How does a small protein grip a surface that offers mostly hydrocarbon? This site on a polyketide cyclase from Pseudonocardiaceae is rich in alanine, leucine, isoleucine and valine, with scattered polar groups. Oily side chains have little directional preference, so recognition depends heavily on shape.

The target sequence: MVDVTRSFDVAAPPERVLDYLKNFANAEEWDPGTVSCEPLVEGPVEVGSRWRNVSKIAGIETELTYELTRLEPGRVVFVGRNDTATSTDDIGVTAANGSGTTITYHATIEFSGAAKLAAPLTKIVFEKVGADTEKSLVQVFGAPA

The starting design, a 63-residue helical minibinder: SKYIIRILEEKIKATKVTIKTIKRKVREAKENGESKKLQKDLKAVYLVAIFAVNVLKEELANQ

Predicted structure:
Amino acid sequence: MVDVTRSFDVAAPPERVLDYLKNFANAEEWDPGTVSCEPLVEGPVEVGSRWRNVSKIAGIETELTYELTRLEPGRVVFVGRNDTATSTDDIGVTAANGSGTTITYHATIEFSGAAKLAAPLTKIVFEKVGADTEKSLVQVFGAPA
Amino acid sequence: SKYIIRILEEKIKATKVTIKTIKRKVREAKENGESKKLQKDLKAVYLVAIFAVNVLKEELANQ
């Protein structure tokens, strides 16, 4: 299993941050690796909402079905799966000093079969992707004062 | 900064060794007619390793 965590502040208030992030279709806007992230169910976002996410990282196009498994004040959790990997995005959204927000983004991935050989290499890649994601989310929500 | 440079250089060396090993495994899996899933998974690992070494080299250059 590979895991990375980043914690950073943004200007937007927690309610706006949570409302934006809970809709995983928005990953097309903030996740540098996401090519498309299409809703698979109709209606408002709720626990059990699912998306087909197509990502391209390291020249590899990968499809995962993501499900919103947890939605609480200050926390949203997605689990993505295919035949090779299980991914978890566990995102904490808490008030920062002033009117801003601290985002704590904990991502994990578990591989199966020969793809397990990628685990230590994937940590290197995900640290880079995590840094780019932080930059992107700071742009979406504004840098703190 | 000297500590970070040393760590990055060691990681680059280790990743290059891994690239050689995975490149051999990719070639052998194709030559031996291994399953399509195994060949695909090994090729993906190879591409990840190439990308990873380039990430490390970029980080080193920025030190």

All structures and binding effects here, however plausible, are computed predictions and have not been measured. Each variant is built from and compared with the reference, the best design so far, beginning with this one.

## Variant 1: V45A and A52E

Problem: What do V45A and A52E, in the binder's second helix, do to binding?

Solution: They impair predicted binding. The shorter A45 loses target A118. E52 hydrogen-bonds to the backbone of target T122 but brings a charge against L121 and V125, where shedding water may cost more than the bond repays.

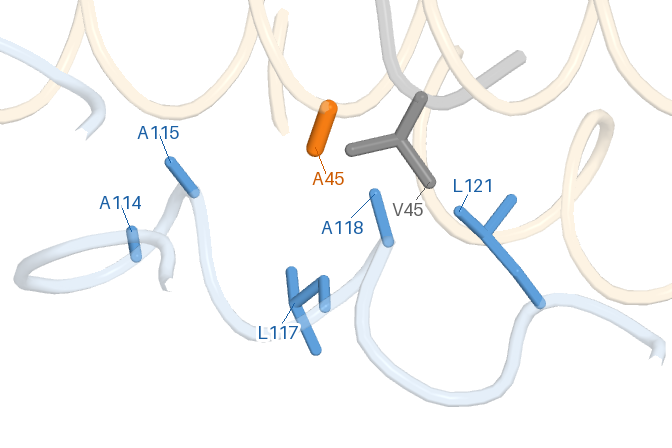
V45A beside target A115, L117 and A118, with the old side chain gray, the new one orange and target residues blue. Here and below, any dashes link polar atoms that lie close in one sampled model; some don't hold up in repeat predictions, and the text doesn't count them.

## Variant 2: K37Q and V45F

Problem: If built, would a variant with K37Q and V45F in helix 2 beat the reference?

Solution: Most likely, yes. K37 only grazes the target, whereas Q37 hydrogen-bonds to its S112 and the backbone of its D83. F45 keeps target L117 and A118, and binder D41 gains a bond to target S112. The polar links may explain the gain, and both mutations carry forward.

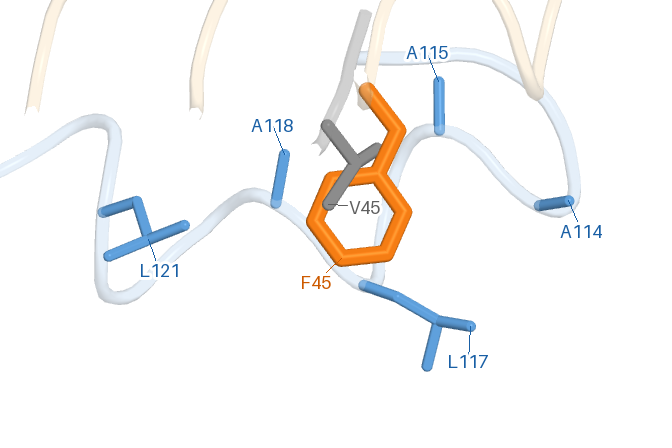
V45F beside target A115, L117 and A118.

## Variant 3: D41L and A52L

Problem: Does the D41L, A52L variant bind more tightly than the reference?

Solution: No, predicted binding is far weaker, and no reliable pose emerges. Leucine cannot reproduce D41's hydrogen bonds to target S112 and the A114 backbone, while L52 may crowd target L121. Either could be responsible.

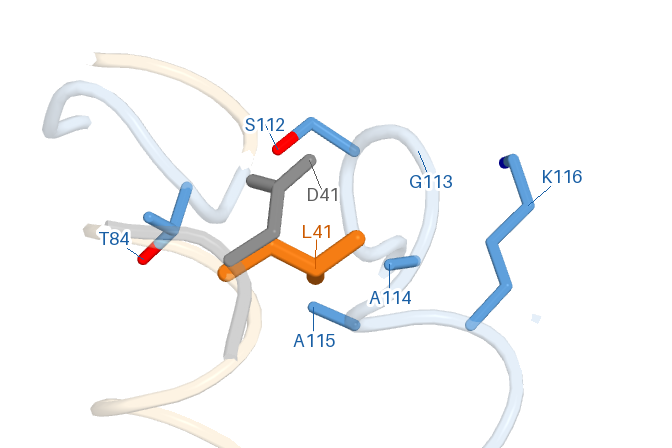
D41L overlaid on the reference pose, near target S112, G113 and A114.

## Variant 4: A44H and N54W

Problem: Say we engineer A44H and N54W into helix 2. Gain, loss or no real change?

Solution: A large predicted loss. Position 44 trades target T84 for F111 and A115, while W54 finds no lasting partner. Binder Q37 loses its bond to target S112, suggesting that the new rings disturb how the helix sits.

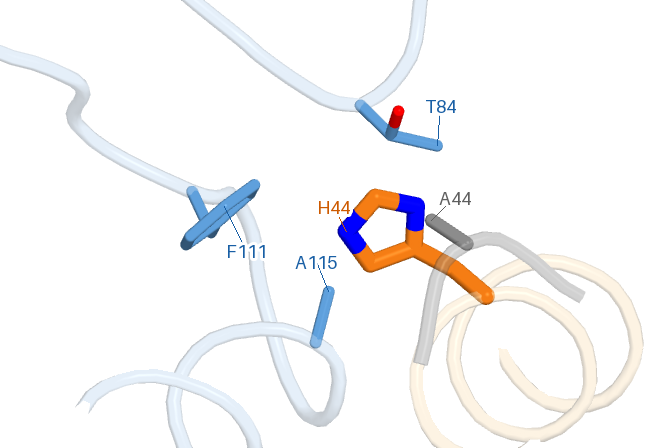
A44H beside target T84, F111 and A115.

## Variant 5: I22F and F51M

Problem: How do I22F in helix 1 and F51M in helix 2 affect binding?

Solution: They enhance predicted binding. F22 reaches target L117, where isoleucine has no steady contact. M51 keeps target I57 and V125 and exchanges V129 for A58 and I60, perhaps because a flexible chain fits better than a ring. Binder N54 also gains a bond to the target's A58 backbone. Both mutations join the reference.

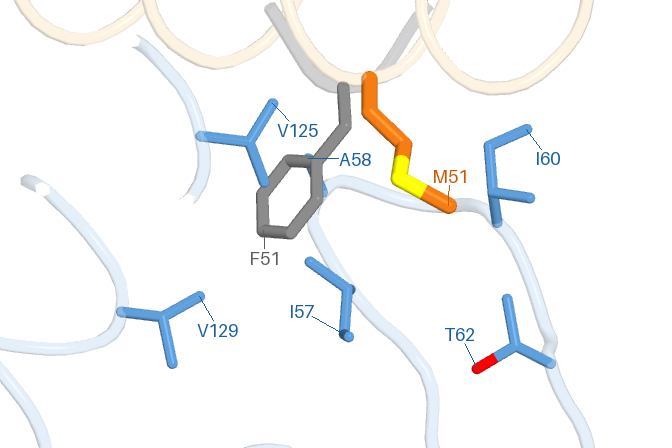
F51M among target I57, A58, I60 and V125.

## Variant 6: L38F and V48A

Problem: Would a variant carrying L38F and V48A outdo the reference?

Solution: Probably not; it is predicted to fall far short. V48 nestles against target F111, A118, L121 and T122, a patch that alanine hardly reaches. F38's improved contact with target A114 apparently cannot offset the hollow left at the center.

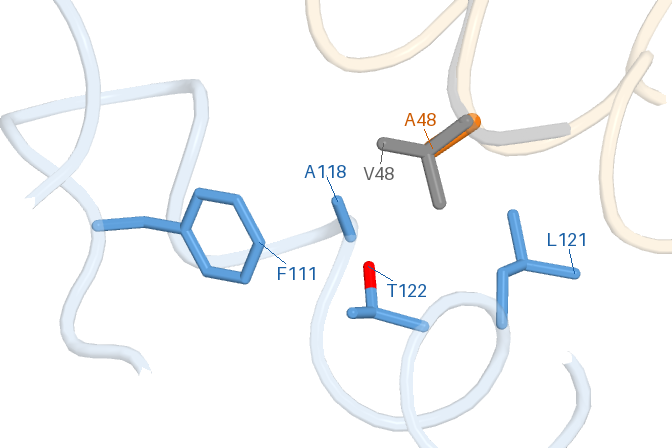
V48A facing target F111, A118, L121 and T122.

## Variant 7: F45H and A52S

Problem: Do F45H and A52S tighten the binder's hold?

Solution: No, modelled binding is weaker. H45 keeps target L117 and A118 but loses L121, which S52 still touches. Both mutations put polar groups against hydrocarbon without gaining a hydrogen bond to the target, probably a poor exchange.

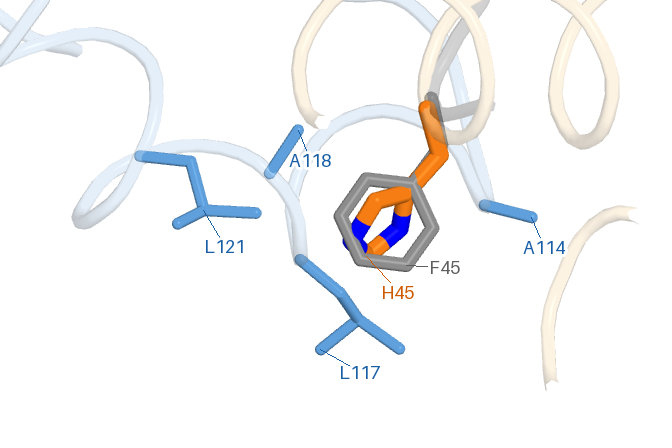
F45H beside target L117, A118 and L121.

## Variant 8: M51V and A52M

Problem: Suppose we introduce M51V and A52M. Does binding rise, fall or hold?

Solution: It falls sharply in the prediction, with no trustworthy pose to inspect. Valine may be too short to span M51's partners, target I57, A58, I60 and V125, and methionine may be too large where A52 meets target L121.

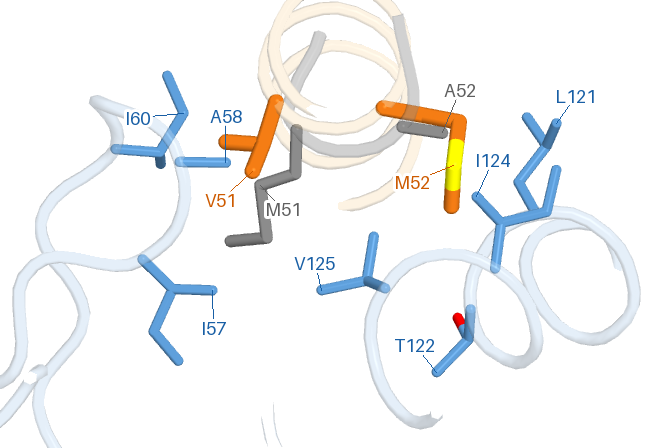
M51V and A52M overlaid on the reference pose, near target I57, I60, L121 and V125.

## Variant 9: F45V and V53L

Problem: What effect do F45V and V53L have?

Solution: They enhance computed binding. Back at position 45, valine covers target A115, L117 and A118, and binder A52 regains target I124. Position 53 has no steady target contact before or after, so any contribution there is presumably indirect. Both mutations are kept.

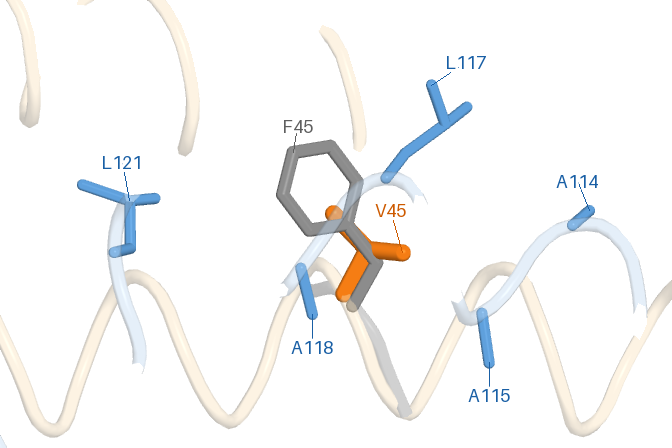
F45V beside target A115, L117 and A118.

## Variant 10: A44Q and L56V

Problem: Assuming the A44Q, L56V variant is built, would it beat the reference?

Solution: Probably not; they are predicted to be about even. Q44 adds a hydrogen bond to target T84 and reaches F111 and A115, while the shorter V56 nearly loses target I124. The effects may cancel, and the reference stays.

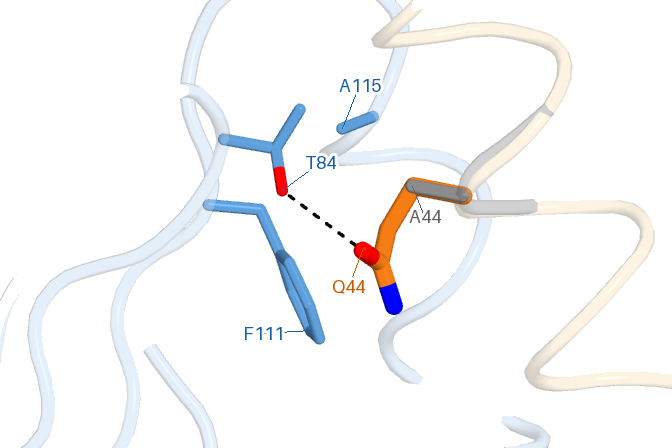
A44Q beside target T84, F111 and A115.

## Variant 11: V48W and M51W

Problem: Is binding tighter with V48W and M51W?

Solution: No, it is predicted to be weaker. W48 touches more of the target, adding I109, F111, V125 and F126. However, W51 gives up target A58 and I60, and binder N54 loses its hydrogen bond. Two bulky rings may hold the helix away from the target's A58 loop.

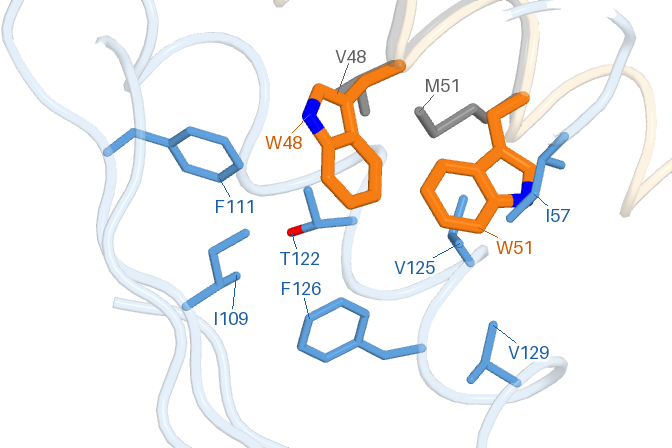
V48W and M51W among target I57, F111, V125 and F126.

## Variant 12: D41P and E58A

Problem: Say we make D41P and E58A in the binder. Gain, loss or neither?

Solution: A predicted loss. P41 still rests on target A114 and A115 but lacks aspartate's hydrogen bonds, and proline can strain a helix. E58A removes the salt bridge to target K128, so polar links disappear at both ends of the interface.

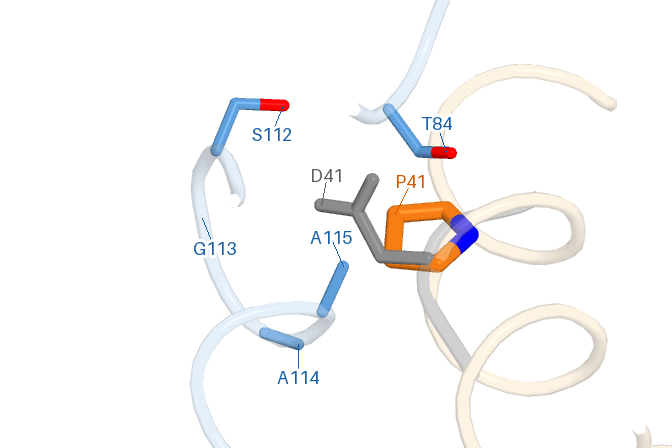
D41P beside target S112, A114 and A115.

## Variant 13: M51F and L56D

Problem: What happens to binding with M51F and L56D?

Solution: It is greatly impaired in the model. F51 loses target I57 and I60, and binder N54 lets go of target A58. D56 only brushes target I124, where a charged group is probably a poor substitute for leucine's oily surface.

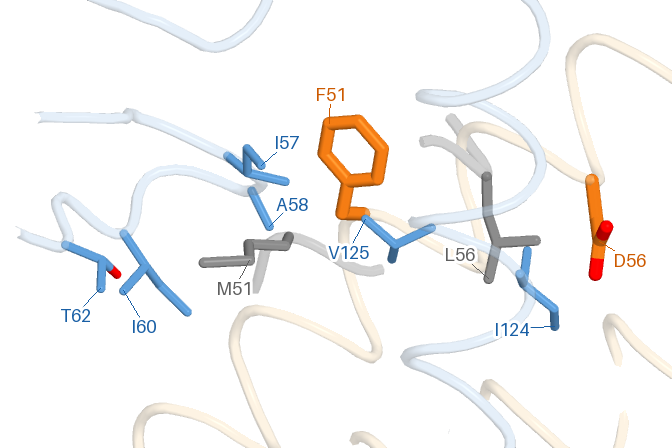
M51F and L56D near target I57, A58, I60 and I124.

## Variant 14: V45L and E58Y

Problem: Would a binder with V45L and E58Y surpass the reference?

Solution: Probably not; it is expected to trail far behind. L45 trades target L117 for F111, and Y58 forfeits the salt bridge to target K128. The pose shifts, and binder Q37 and K40 lose target D83. Which mutation drives the movement is unclear.

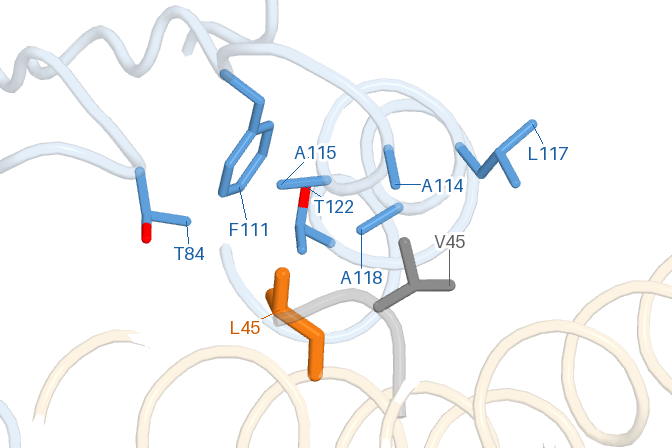
V45L among target F111, A115, L117 and A118.

## Variant 15: L42Y and V45S

Problem: Does the L42Y, V45S variant grip more tightly?

Solution: No, predicted binding is essentially unchanged. S45 replaces valine's packing with hydrogen bonds to the backbone of target A114 and A115. Y42 covers target A114 and L117, plausibly taking over some of that packing. Neither mutation is kept.

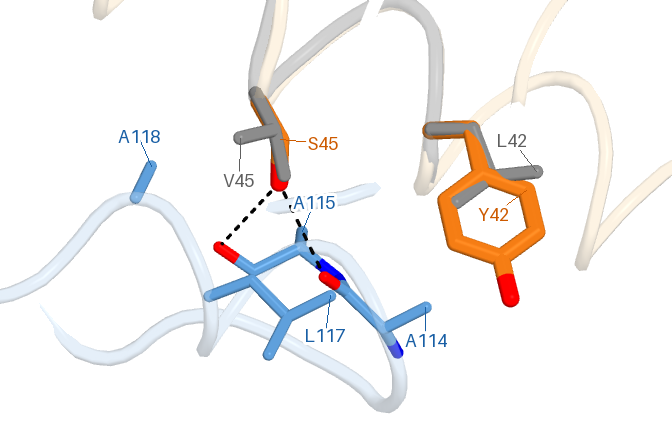
V45S and L42Y beside target A114, A115 and L117.

## Variant 16: I50V and A52I

Problem: Suppose we install I50V and A52I. Gain, loss or no real change?

Solution: A large computed loss. Both positions keep their partners, but binder V48 loses target L121 and T122, and binder D41 loses its bond to target S112. The branched I52 may act as a wedge between the helices.

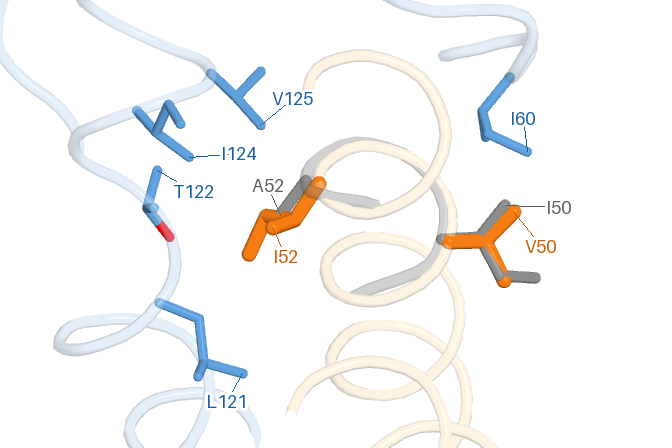
A52I and I50V near target I60, L121 and I124.

## Variant 17: L47K and V55I

Problem: What do L47K and V55I do to binding?

Solution: They leave predicted binding about the same. K47 still lies against target I60, presumably using its hydrocarbon stem. I55 adds target A58 and V125, while binder N54 stops packing against that alanine. The reference stands.

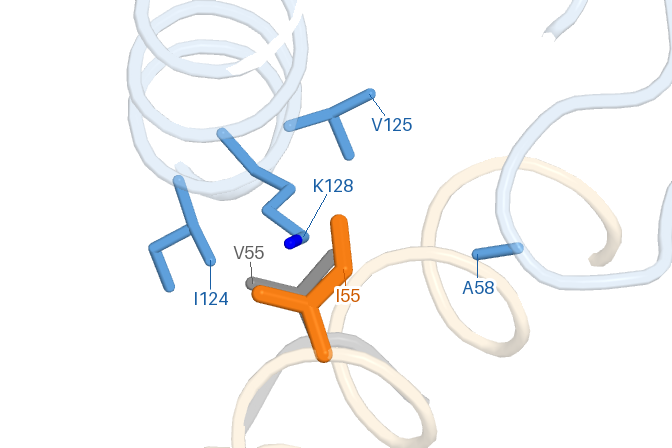
V55I among target A58, I124, V125 and K128.

## Variant 18: V48Y and N54Y

Problem: If built, would the V48Y, N54Y variant beat the reference?

Solution: Probably not; the prediction is roughly a tie. Y48 trades target L121 for F111, and Y54 touches target A58 without asparagine's hydrogen bond. Binder D41 and M51 also lose contacts, so the contacts do not readily explain the tie. Neither mutation carries forward.

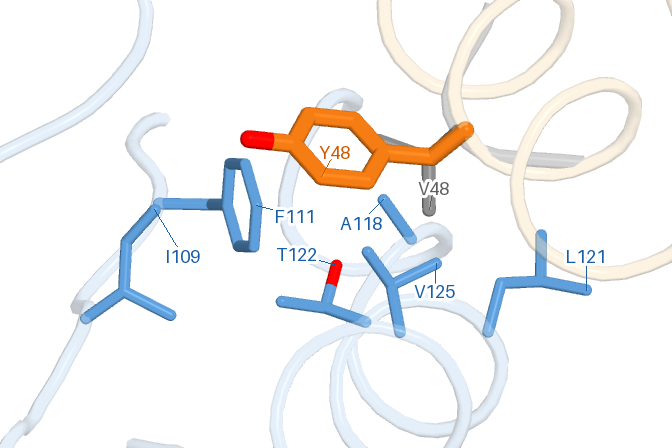
V48Y facing target F111, A118, L121 and T122.

## What the target wants

The best design carries I22F, K37Q, F51M and V53L, and is predicted to bind far better than the start.

Its sequence: SKYIIRILEEKIKATKVTIKTFKRKVREAKENGESKQLQKDLKAVYLVAIMALNVLKEELANQ

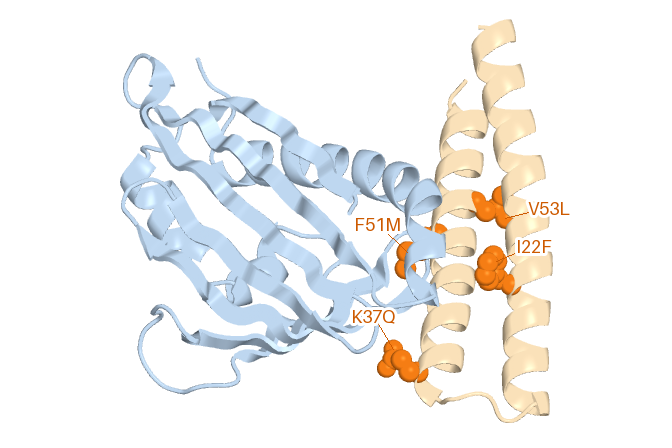
The final complex, with the target pale blue, the binder pale orange and side chains that differ from the start as orange spheres.

Because the mutations come in pairs, preferences at single positions remain inferences. The predictions favor a hydrophobic stripe on binder helix 2: V45, V48, A52, V55 and L56 along the target's helical surface, with flexible M51 reaching target I57, A58 and I60. From helix 1, F22 covers target L117. Position 52 appears to need alanine's small size and nonpolar character, since every variant replacing it fares worse. Position 48 seems to need more bulk than alanine, with valine sufficient and tyrosine tolerated. Position 45 is more adaptable, even accepting a hydrogen-bonded serine alongside Y42.

At the ends of the stripe, the predictions favor polar anchors: binder Q37 and K40 at target D83, binder D41 at target S112 and the A114 backbone, and binder E58 opposite target K128. They disfavor removing the binder's two acidic anchors, placing new acids against the target's oily helix, and adding bulk that costs neighboring residues their contacts.